Researcher: The target is ClpS, the ATP-dependent Clp protease adapter protein, from the PVC group: MPPPDRATVATPWRPLRRGAWRAATQTDTAPETDTQTTTRLAPPWNVVVHDDPVTTMVYVVRVFMEIFDYGRPKAHELMMEVHTTGRAVVWTGDREQAELFVHKLHGKHLLAHLEQSDADS

The starting design is a 76-residue minibinder: SAERYMRIGFKLAEKYPARRAKRIFERLIREHGVDPDDIYVRTMRRYLDELIEEERRERRARGDERDDERDDERDQ

Backbone model:
Amino acid sequence: MPPPDRATVATPWRPLRRGAWRAATQTDTAPETDTQTTTRLAPPWNVVVHDDPVTTMVYVVRVFMEIFDYGRPKAHELMMEVHTTGRAVVWTGDREQAELFVHKLHGKHLLAHLEQSDADS
Amino acid sequence: SAERYMRIGFKLAEKYPARRAKRIFERLIREHGVDPDDIYVRTMRRYLDELIEEERRERRARGDERDDERDDERDQ
């Protein structure tokens, strides 16, 4: 029995502000799982972009929208964070996916790397 | 704080051509006495300048040059 209206209609940009980013962010909002135990519950990996004097802010916004499928407001906030603080965590999740995002960001000439979540500190 | 004005600047850039958005943003900063050297104000100003240039390049690439320079000079 198929779901009733898996509409093919895509609403660009609007629902991607947070919970709809199912593929982009694996924020660990479920601390209850921690009660179980935890050696296998490694913290997720962060994709970090650093400020770069060569790339323009408009370009950075476009890259964030393209690679992560973010809406423009989210991409604006991340770009501003990169430029005002020097770096921003732009995506968090499983290591394999984070490595792929860093590779894509390098192909767009951004300064990016992986960093394991601060939950380890 | 200046961060609120930064958010207003982004909304202006979505609603208006970037040159108009910059004029409105600069007037808001002056009218509300926001420090023009604040990191959020300076960064938003640079972003708006980049948008202005990108919009101009896109119009030239499409051959829609007719109003670009006039809007630039008449944006008073």

Where does it sit?

Modeller: On a mostly helical surface that includes target Met57, Val58, His76, Met79, Met80 and Thr84, along with Arg62 and Arg72. The binder meets it through its first and third helices. All structures and outcomes here are computed, and none is confirmed by experiment.

Researcher: Call the best design so far the template. What do F10L and T43D do to it?

Modeller: Together they are predicted to impair binding. In the template, Phe10 in helix 1 rests against target His76, Met79 and Met80, and Thr43 in helix 3 against target Met57, Met80 and Thr84. The candidate has no reliable pose. Placing a charge among methionines may be costly, but the two effects cannot be separated.

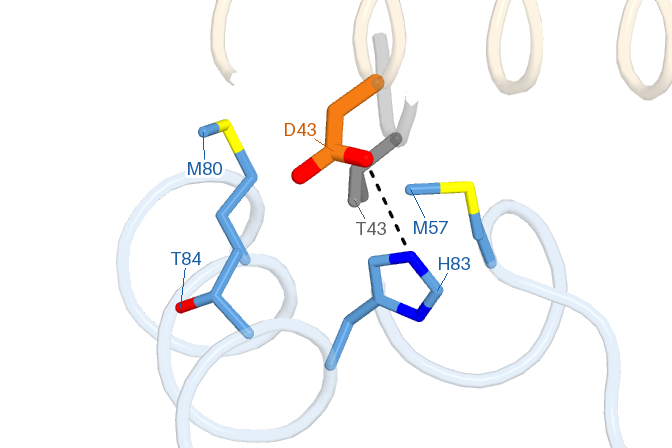
T43D beside target Met57, Met80, His83 and Thr84, with the old side chain gray, the new one orange and target residues blue. Throughout, dashed lines are the polar contacts of just the one model drawn; the text goes by what most predictions agree on, which may be fewer bonds.

Researcher: What about Y16L, in a loop, with M44L, in helix 3?

Modeller: Predicted binding is essentially unchanged, so the template stays. With either side chain, binder position 16 makes no lasting target contact and position 44 only grazes target Met80.

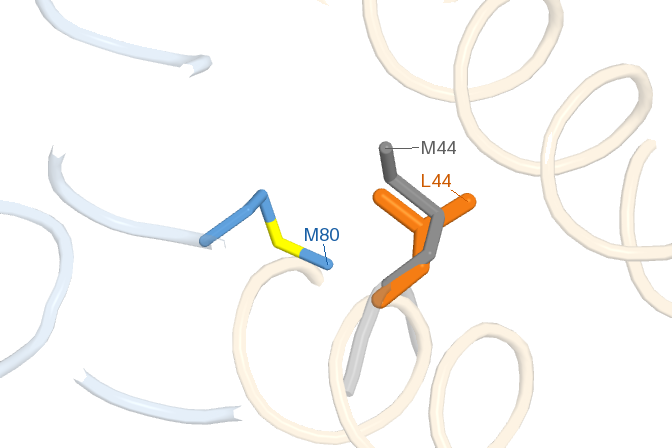
M44L beside target Met80.

Researcher: And E14A, in helix 1, with Y47Q, in helix 3?

Modeller: That candidate underperforms in silico, and its placement is uncertain. Binder Glu14 lies against target Arg72, while binder Tyr47 covers target Met57, Val58 and Met79 and hydrogen-bonds to His76. Glutamine probably cannot replace that broad ring, though shortening position 14 may also matter.

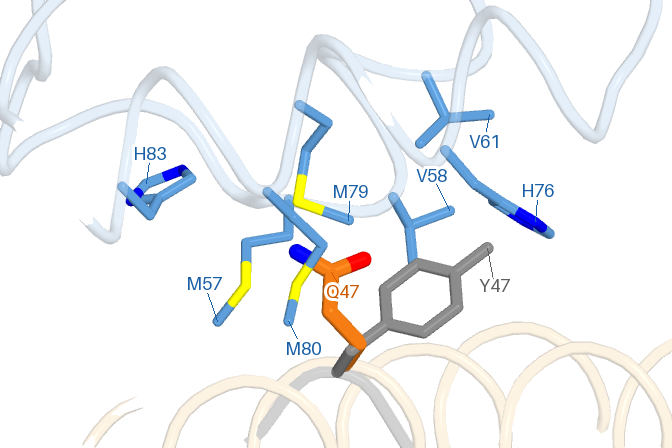
Y47Q laid onto the template's pose, with target residues including Met57, Val58, His76 and Met79.

Researcher: How does E14D fare with T43A?

Modeller: It is predicted to improve binding greatly, and both substitutions enter the template. The shorter binder Asp14 only brushes target Arg72. Binder Ala43 keeps target Met80 and trades Met57 and Thr84 for His83, which binder Arg46 now reaches too. A smaller side chain may let helix 3 settle better, but neither substitution is tested alone.

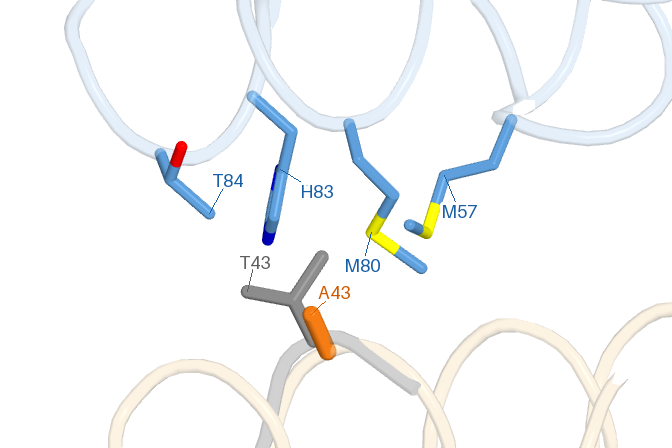
T43A among target Met57, Met80, His83 and Thr84.

Researcher: What happens with M6Y and Y47P?

Modeller: They underperform badly in silico, leaving no dependable pose. Binder Met6, in helix 1, normally leans on target Met80. Proline removes the ring and hydroxyl of binder Tyr47 and probably distorts helix 3 as well.

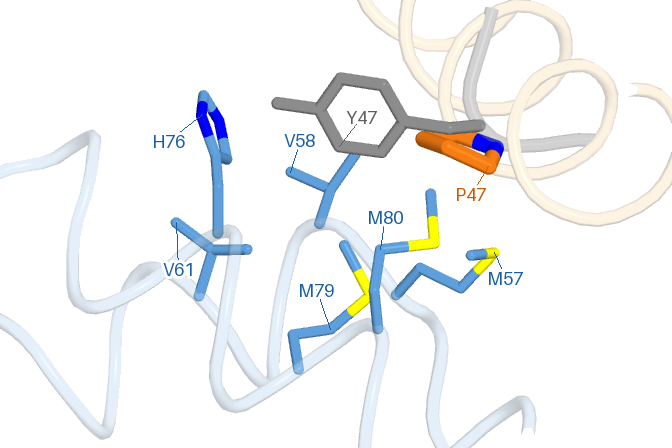
Y47P laid onto the template's pose, near target Met57, Val58, His76 and Met79.

Researcher: And R46F with E50Y, both in helix 3?

Modeller: The pair is predicted to impair binding severely. Binder Arg46 touches target Met57 and His83. Binder Glu50 lies against target Thr56 and Met57 and hydrogen-bonds to the backbone of Met57 and Val58. A carboxylate suits exposed backbone amides, and tyrosine is likely a poor stand-in, although the new contacts are unresolved.

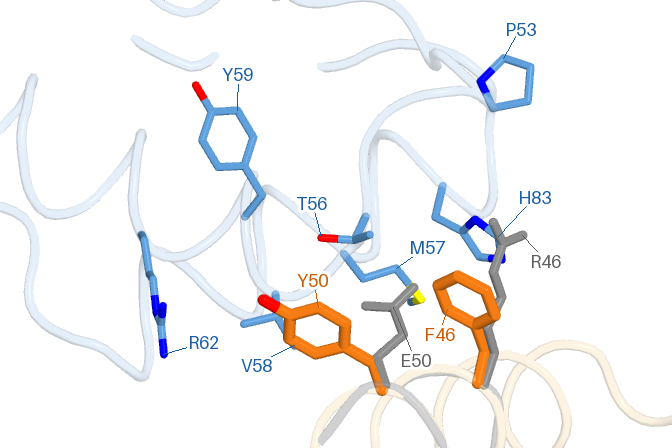
R46F and E50Y laid onto the template's pose, near target Thr56, Met57, Val58 and His83.

Researcher: What of Y40L with E50V, on the same helix?

Modeller: This candidate falls far below the template in silico and cannot be placed reliably. It gives up binder Tyr40, which touches target Thr84, and valine's side chain cannot make the hydrogen bonds of binder Glu50.

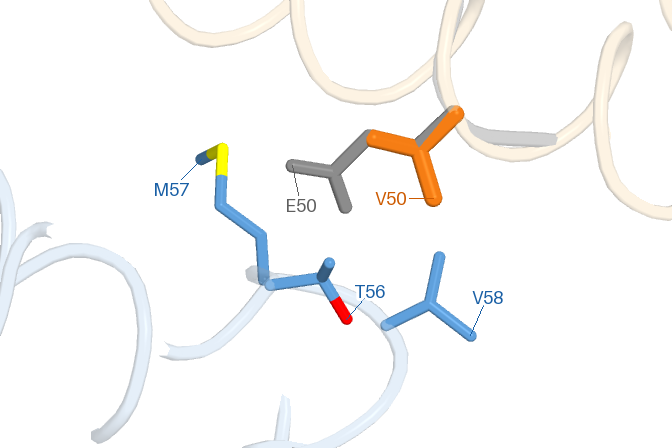
E50V laid onto the template's pose, beside target Thr56, Met57 and Val58.

Researcher: How about Y47F with E50D?

Modeller: They are predicted to impair binding. Binder Phe47 still covers target Met57, Val58 and Met79 but lacks the hydroxyl that bonds to His76. Binder Asp50 bonds to the backbone of target Met57 but no longer to Val58. Either missing bond could be responsible.

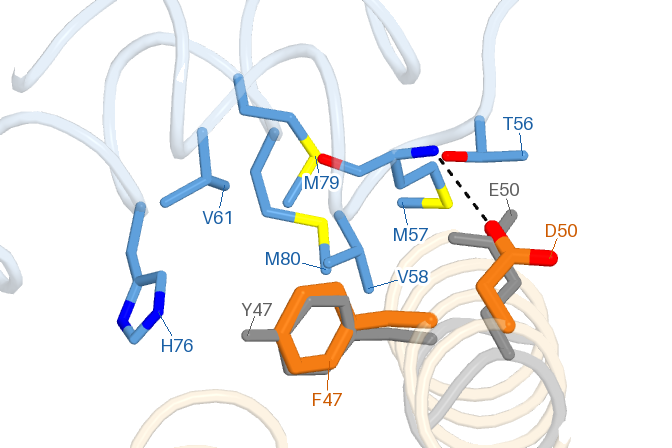
Y47F and E50D with target Thr56, Met57, Val58, His76 and Met79.

Researcher: And M44F alone?

Modeller: It underperforms in silico. Like methionine, the ring only skims target Met80, so the contacts do not explain the loss.

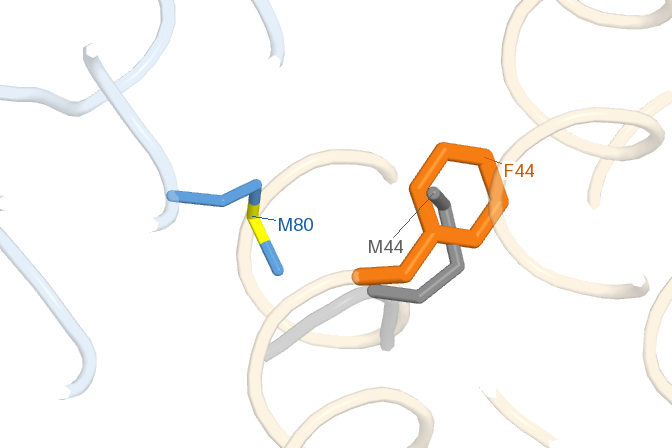
M44F beside target Met80.

Researcher: What does Y40W do?

Modeller: It is predicted to impair binding. Both rings rest on target Thr84, leaving no evident cause.

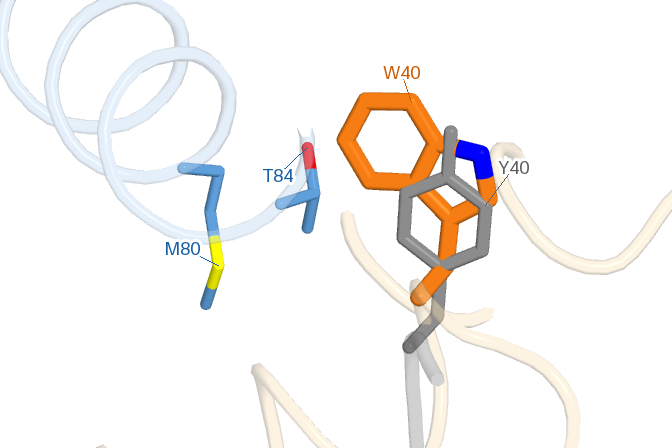
Y40W near target Met80 and Thr84.

Researcher: What about D14F with A43M?

Modeller: In silico, the candidate underperforms by a wide margin, with no trustworthy pose. Phenylalanine removes a negative charge near target Arg72, and methionine may crowd the spot where binder Ala43 meets target Met80 and His83.

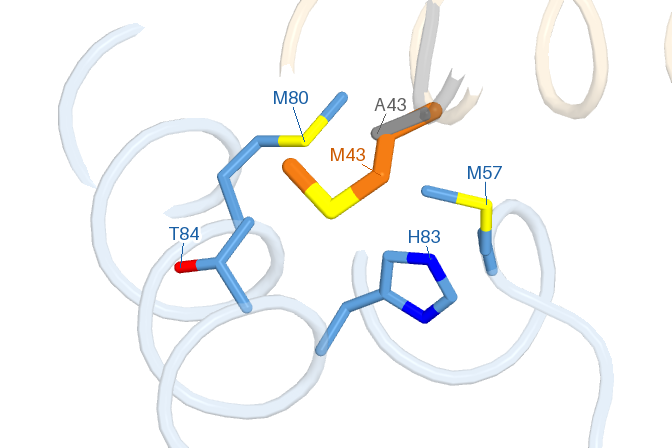
A43M laid onto the template's pose, among target Met57, Met80, His83 and Thr84.

Researcher: And A43M with E54M, further along helix 3?

Modeller: That is also predicted to impair binding sharply. Binder Met43 adds contacts with target Met57 and Thr84, but binder Met54 forfeits the salt bridge to target Arg62 and scarcely reaches Val58. The extra packing either fails to compensate or is itself a burden.

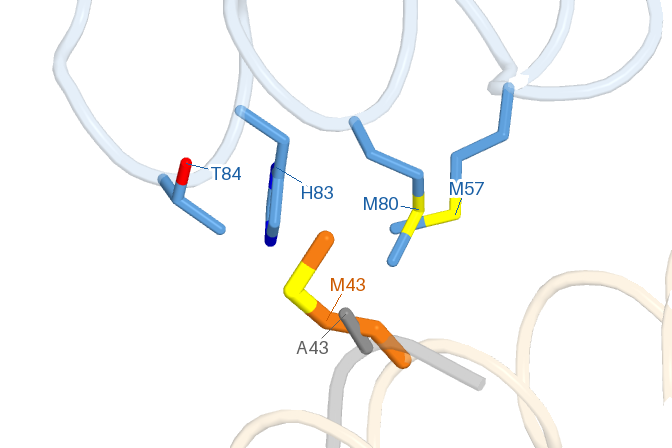
A43M among target Met57, Met80, His83 and Thr84.

Researcher: How do M6Y and E50M fare?

Modeller: They underperform heavily in silico, and the pose is unresolved. Methionine cannot reproduce the bonds from binder Glu50 to the target backbone. Tyrosine may also fit poorly against target Met80, but its share is unknown.

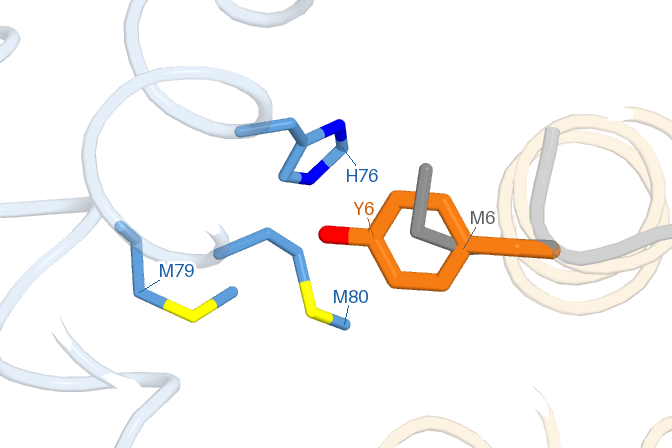
M6Y laid onto the template's pose, near target His76, Met79 and Met80.

Researcher: What about E54K by itself?

Modeller: It is predicted to impair binding greatly. No reliable pose emerges, but a positive charge replaces the salt-bridge partner of target Arg62, presumably turning attraction into repulsion.

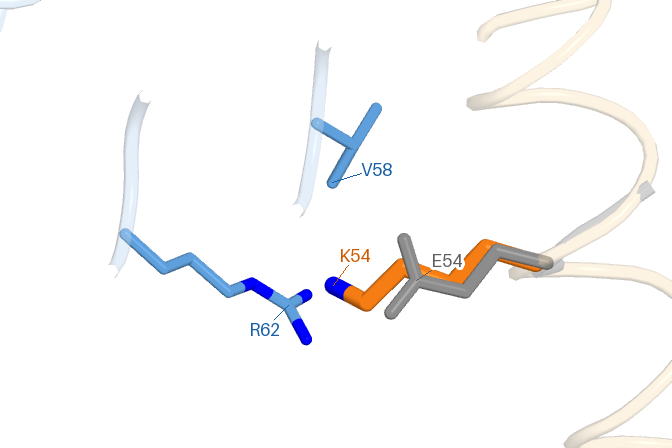
E54K laid onto the template's pose, near target Val58 and Arg62.

Researcher: And F10T?

Modeller: It strongly underperforms in silico. Binder Thr10 touches target Arg72 and hydrogen-bonds to His76, but loses Met79 and Met80. Binder Tyr47 also loses its bond to target His76, and binder Arg46 its contact with target His83. A small polar residue seems ill suited to this methionine patch.

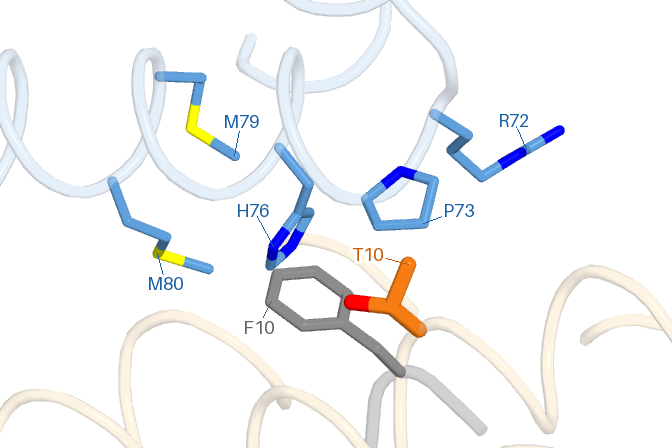
F10T with target Arg72, His76, Met79 and Met80.

Researcher: What happens with F10L and E26K, the latter in helix 2?

Modeller: This candidate outperforms in silico and becomes the template. Binder Leu10 keeps target His76 and Met80 while releasing Met79. Binder Tyr47 gains target Val61 and Met80, though binder Ala43 loses the latter. Leucine may preserve hydrophobic cover while letting its neighbours repack. Binder position 26 has no stable target contact before or after, but its charge reversal could still contribute.

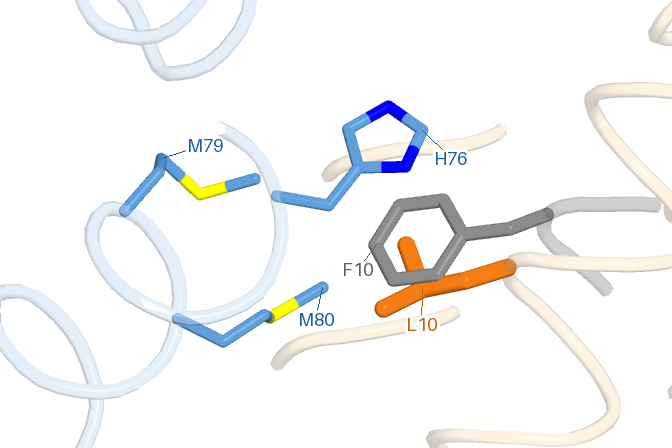
F10L with target His76, Met79 and Met80.

Researcher: And A13V, in helix 1?

Modeller: It is predicted to improve binding and joins the template. Binder Ala13 has no persistent target contact, whereas valine lightly touches target Arg72 and His76. It may fill a little space at the interface's edge, though such faint contacts are a thin explanation.

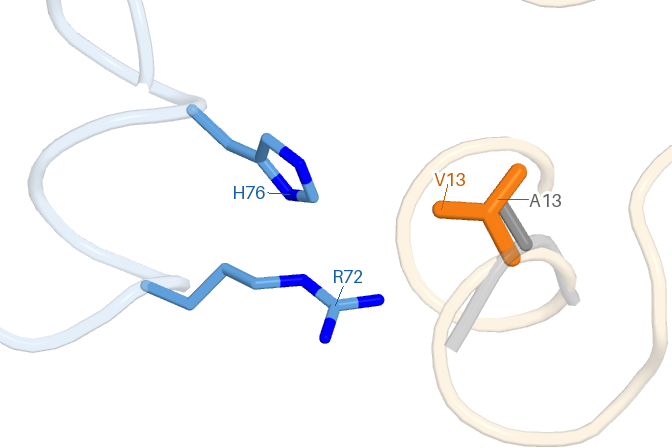
A13V near target Arg72 and His76.

Researcher: What about A43Y with L51G, both in helix 3?

Modeller: They underperform severely in silico. Binder Tyr43 extends beyond target His83 to Met57, Met80 and Thr84, while glycine gives up most of the leucine's contact with target Val58. The pose shifts, bringing binder Arg7 into a salt bridge with target Glu77 but putting binder Glu3 near that same negative charge. Binder Tyr47 loses its bond to target His76. Both crowding and a loosened helix are plausible causes.

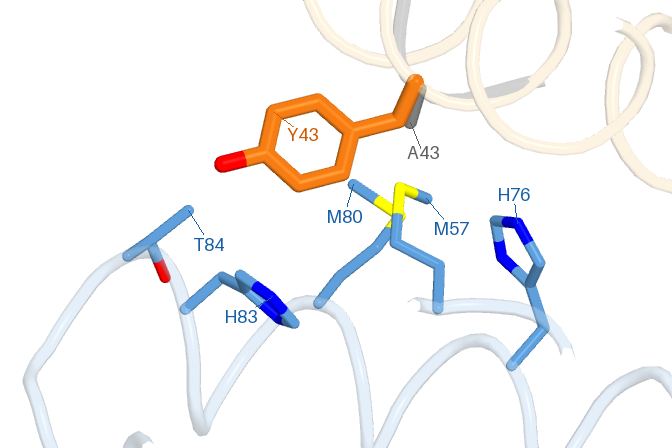
A43Y with the old binder laid onto the new pose, among target Met57, His76, Met80, His83 and Thr84.

Researcher: And M44W with E50Q?

Modeller: They are predicted to impair binding greatly. Binder Gln50 keeps the glutamate's contacts, including the backbone bonds, but lacks its charge. Binder Trp44 presses on target His76 and Met80, while binder Leu10 loses target Met80 and binder Tyr47 loses target Val61 and the bond to His76. Tryptophan may displace its neighbours, or the neutral hydrogen bonds may be weaker.

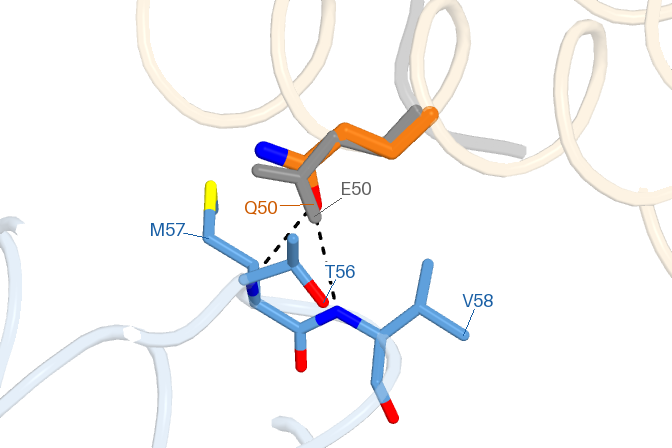
E50Q beside target Thr56, Met57 and Val58.

Researcher: Which design comes out best overall?

Modeller: The one carrying F10L, A13V, E14D, E26K and T43A: SAERYMRIGLKLVDKYPARRAKRIFKRLIREHGVDPDDIYVRAMRRYLDELIEEERRERRARGDERDDERDDERDQ

It far outperforms the starting design in silico. Its interface is confidently predicted, with binder Asp14 forming a salt bridge to target Arg72.

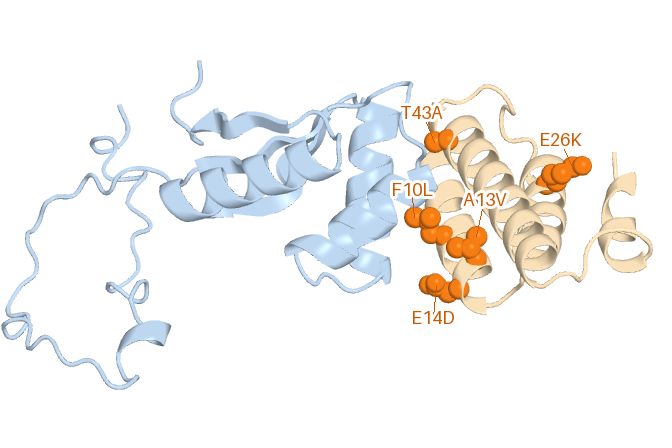
The final complex, with the target pale blue, the binder pale orange and side chains that differ from the start as orange spheres.

Researcher: So what does this target want from a binder?

Modeller: The predictions favor a hydrophobic centre with well-placed polar anchors. On binder helix 3, Tyr47 spans the target's methionines and valines and bonds to target His76, and every candidate seen to lose that bond underperforms. Binder Glu50 engages the backbone of target Met57 and Val58, although its replacements all come with a second substitution. Binder Glu54 supplies a negative charge for target Arg62. Binder Met6, Ile39, Tyr40, Arg46 and Leu51 complete the packing.

Elsewhere on the binder, they favor a hydrophobic residue such as leucine at 10, valine at 13 and, on evidence from paired substitutions, an acid at 14 and a small residue at 43. They disfavor threonine at 10, lysine at 54, tryptophan at 40 and aromatic rings at 44, and probably also bulk or charge at 43 and proline or glycine within helix 3.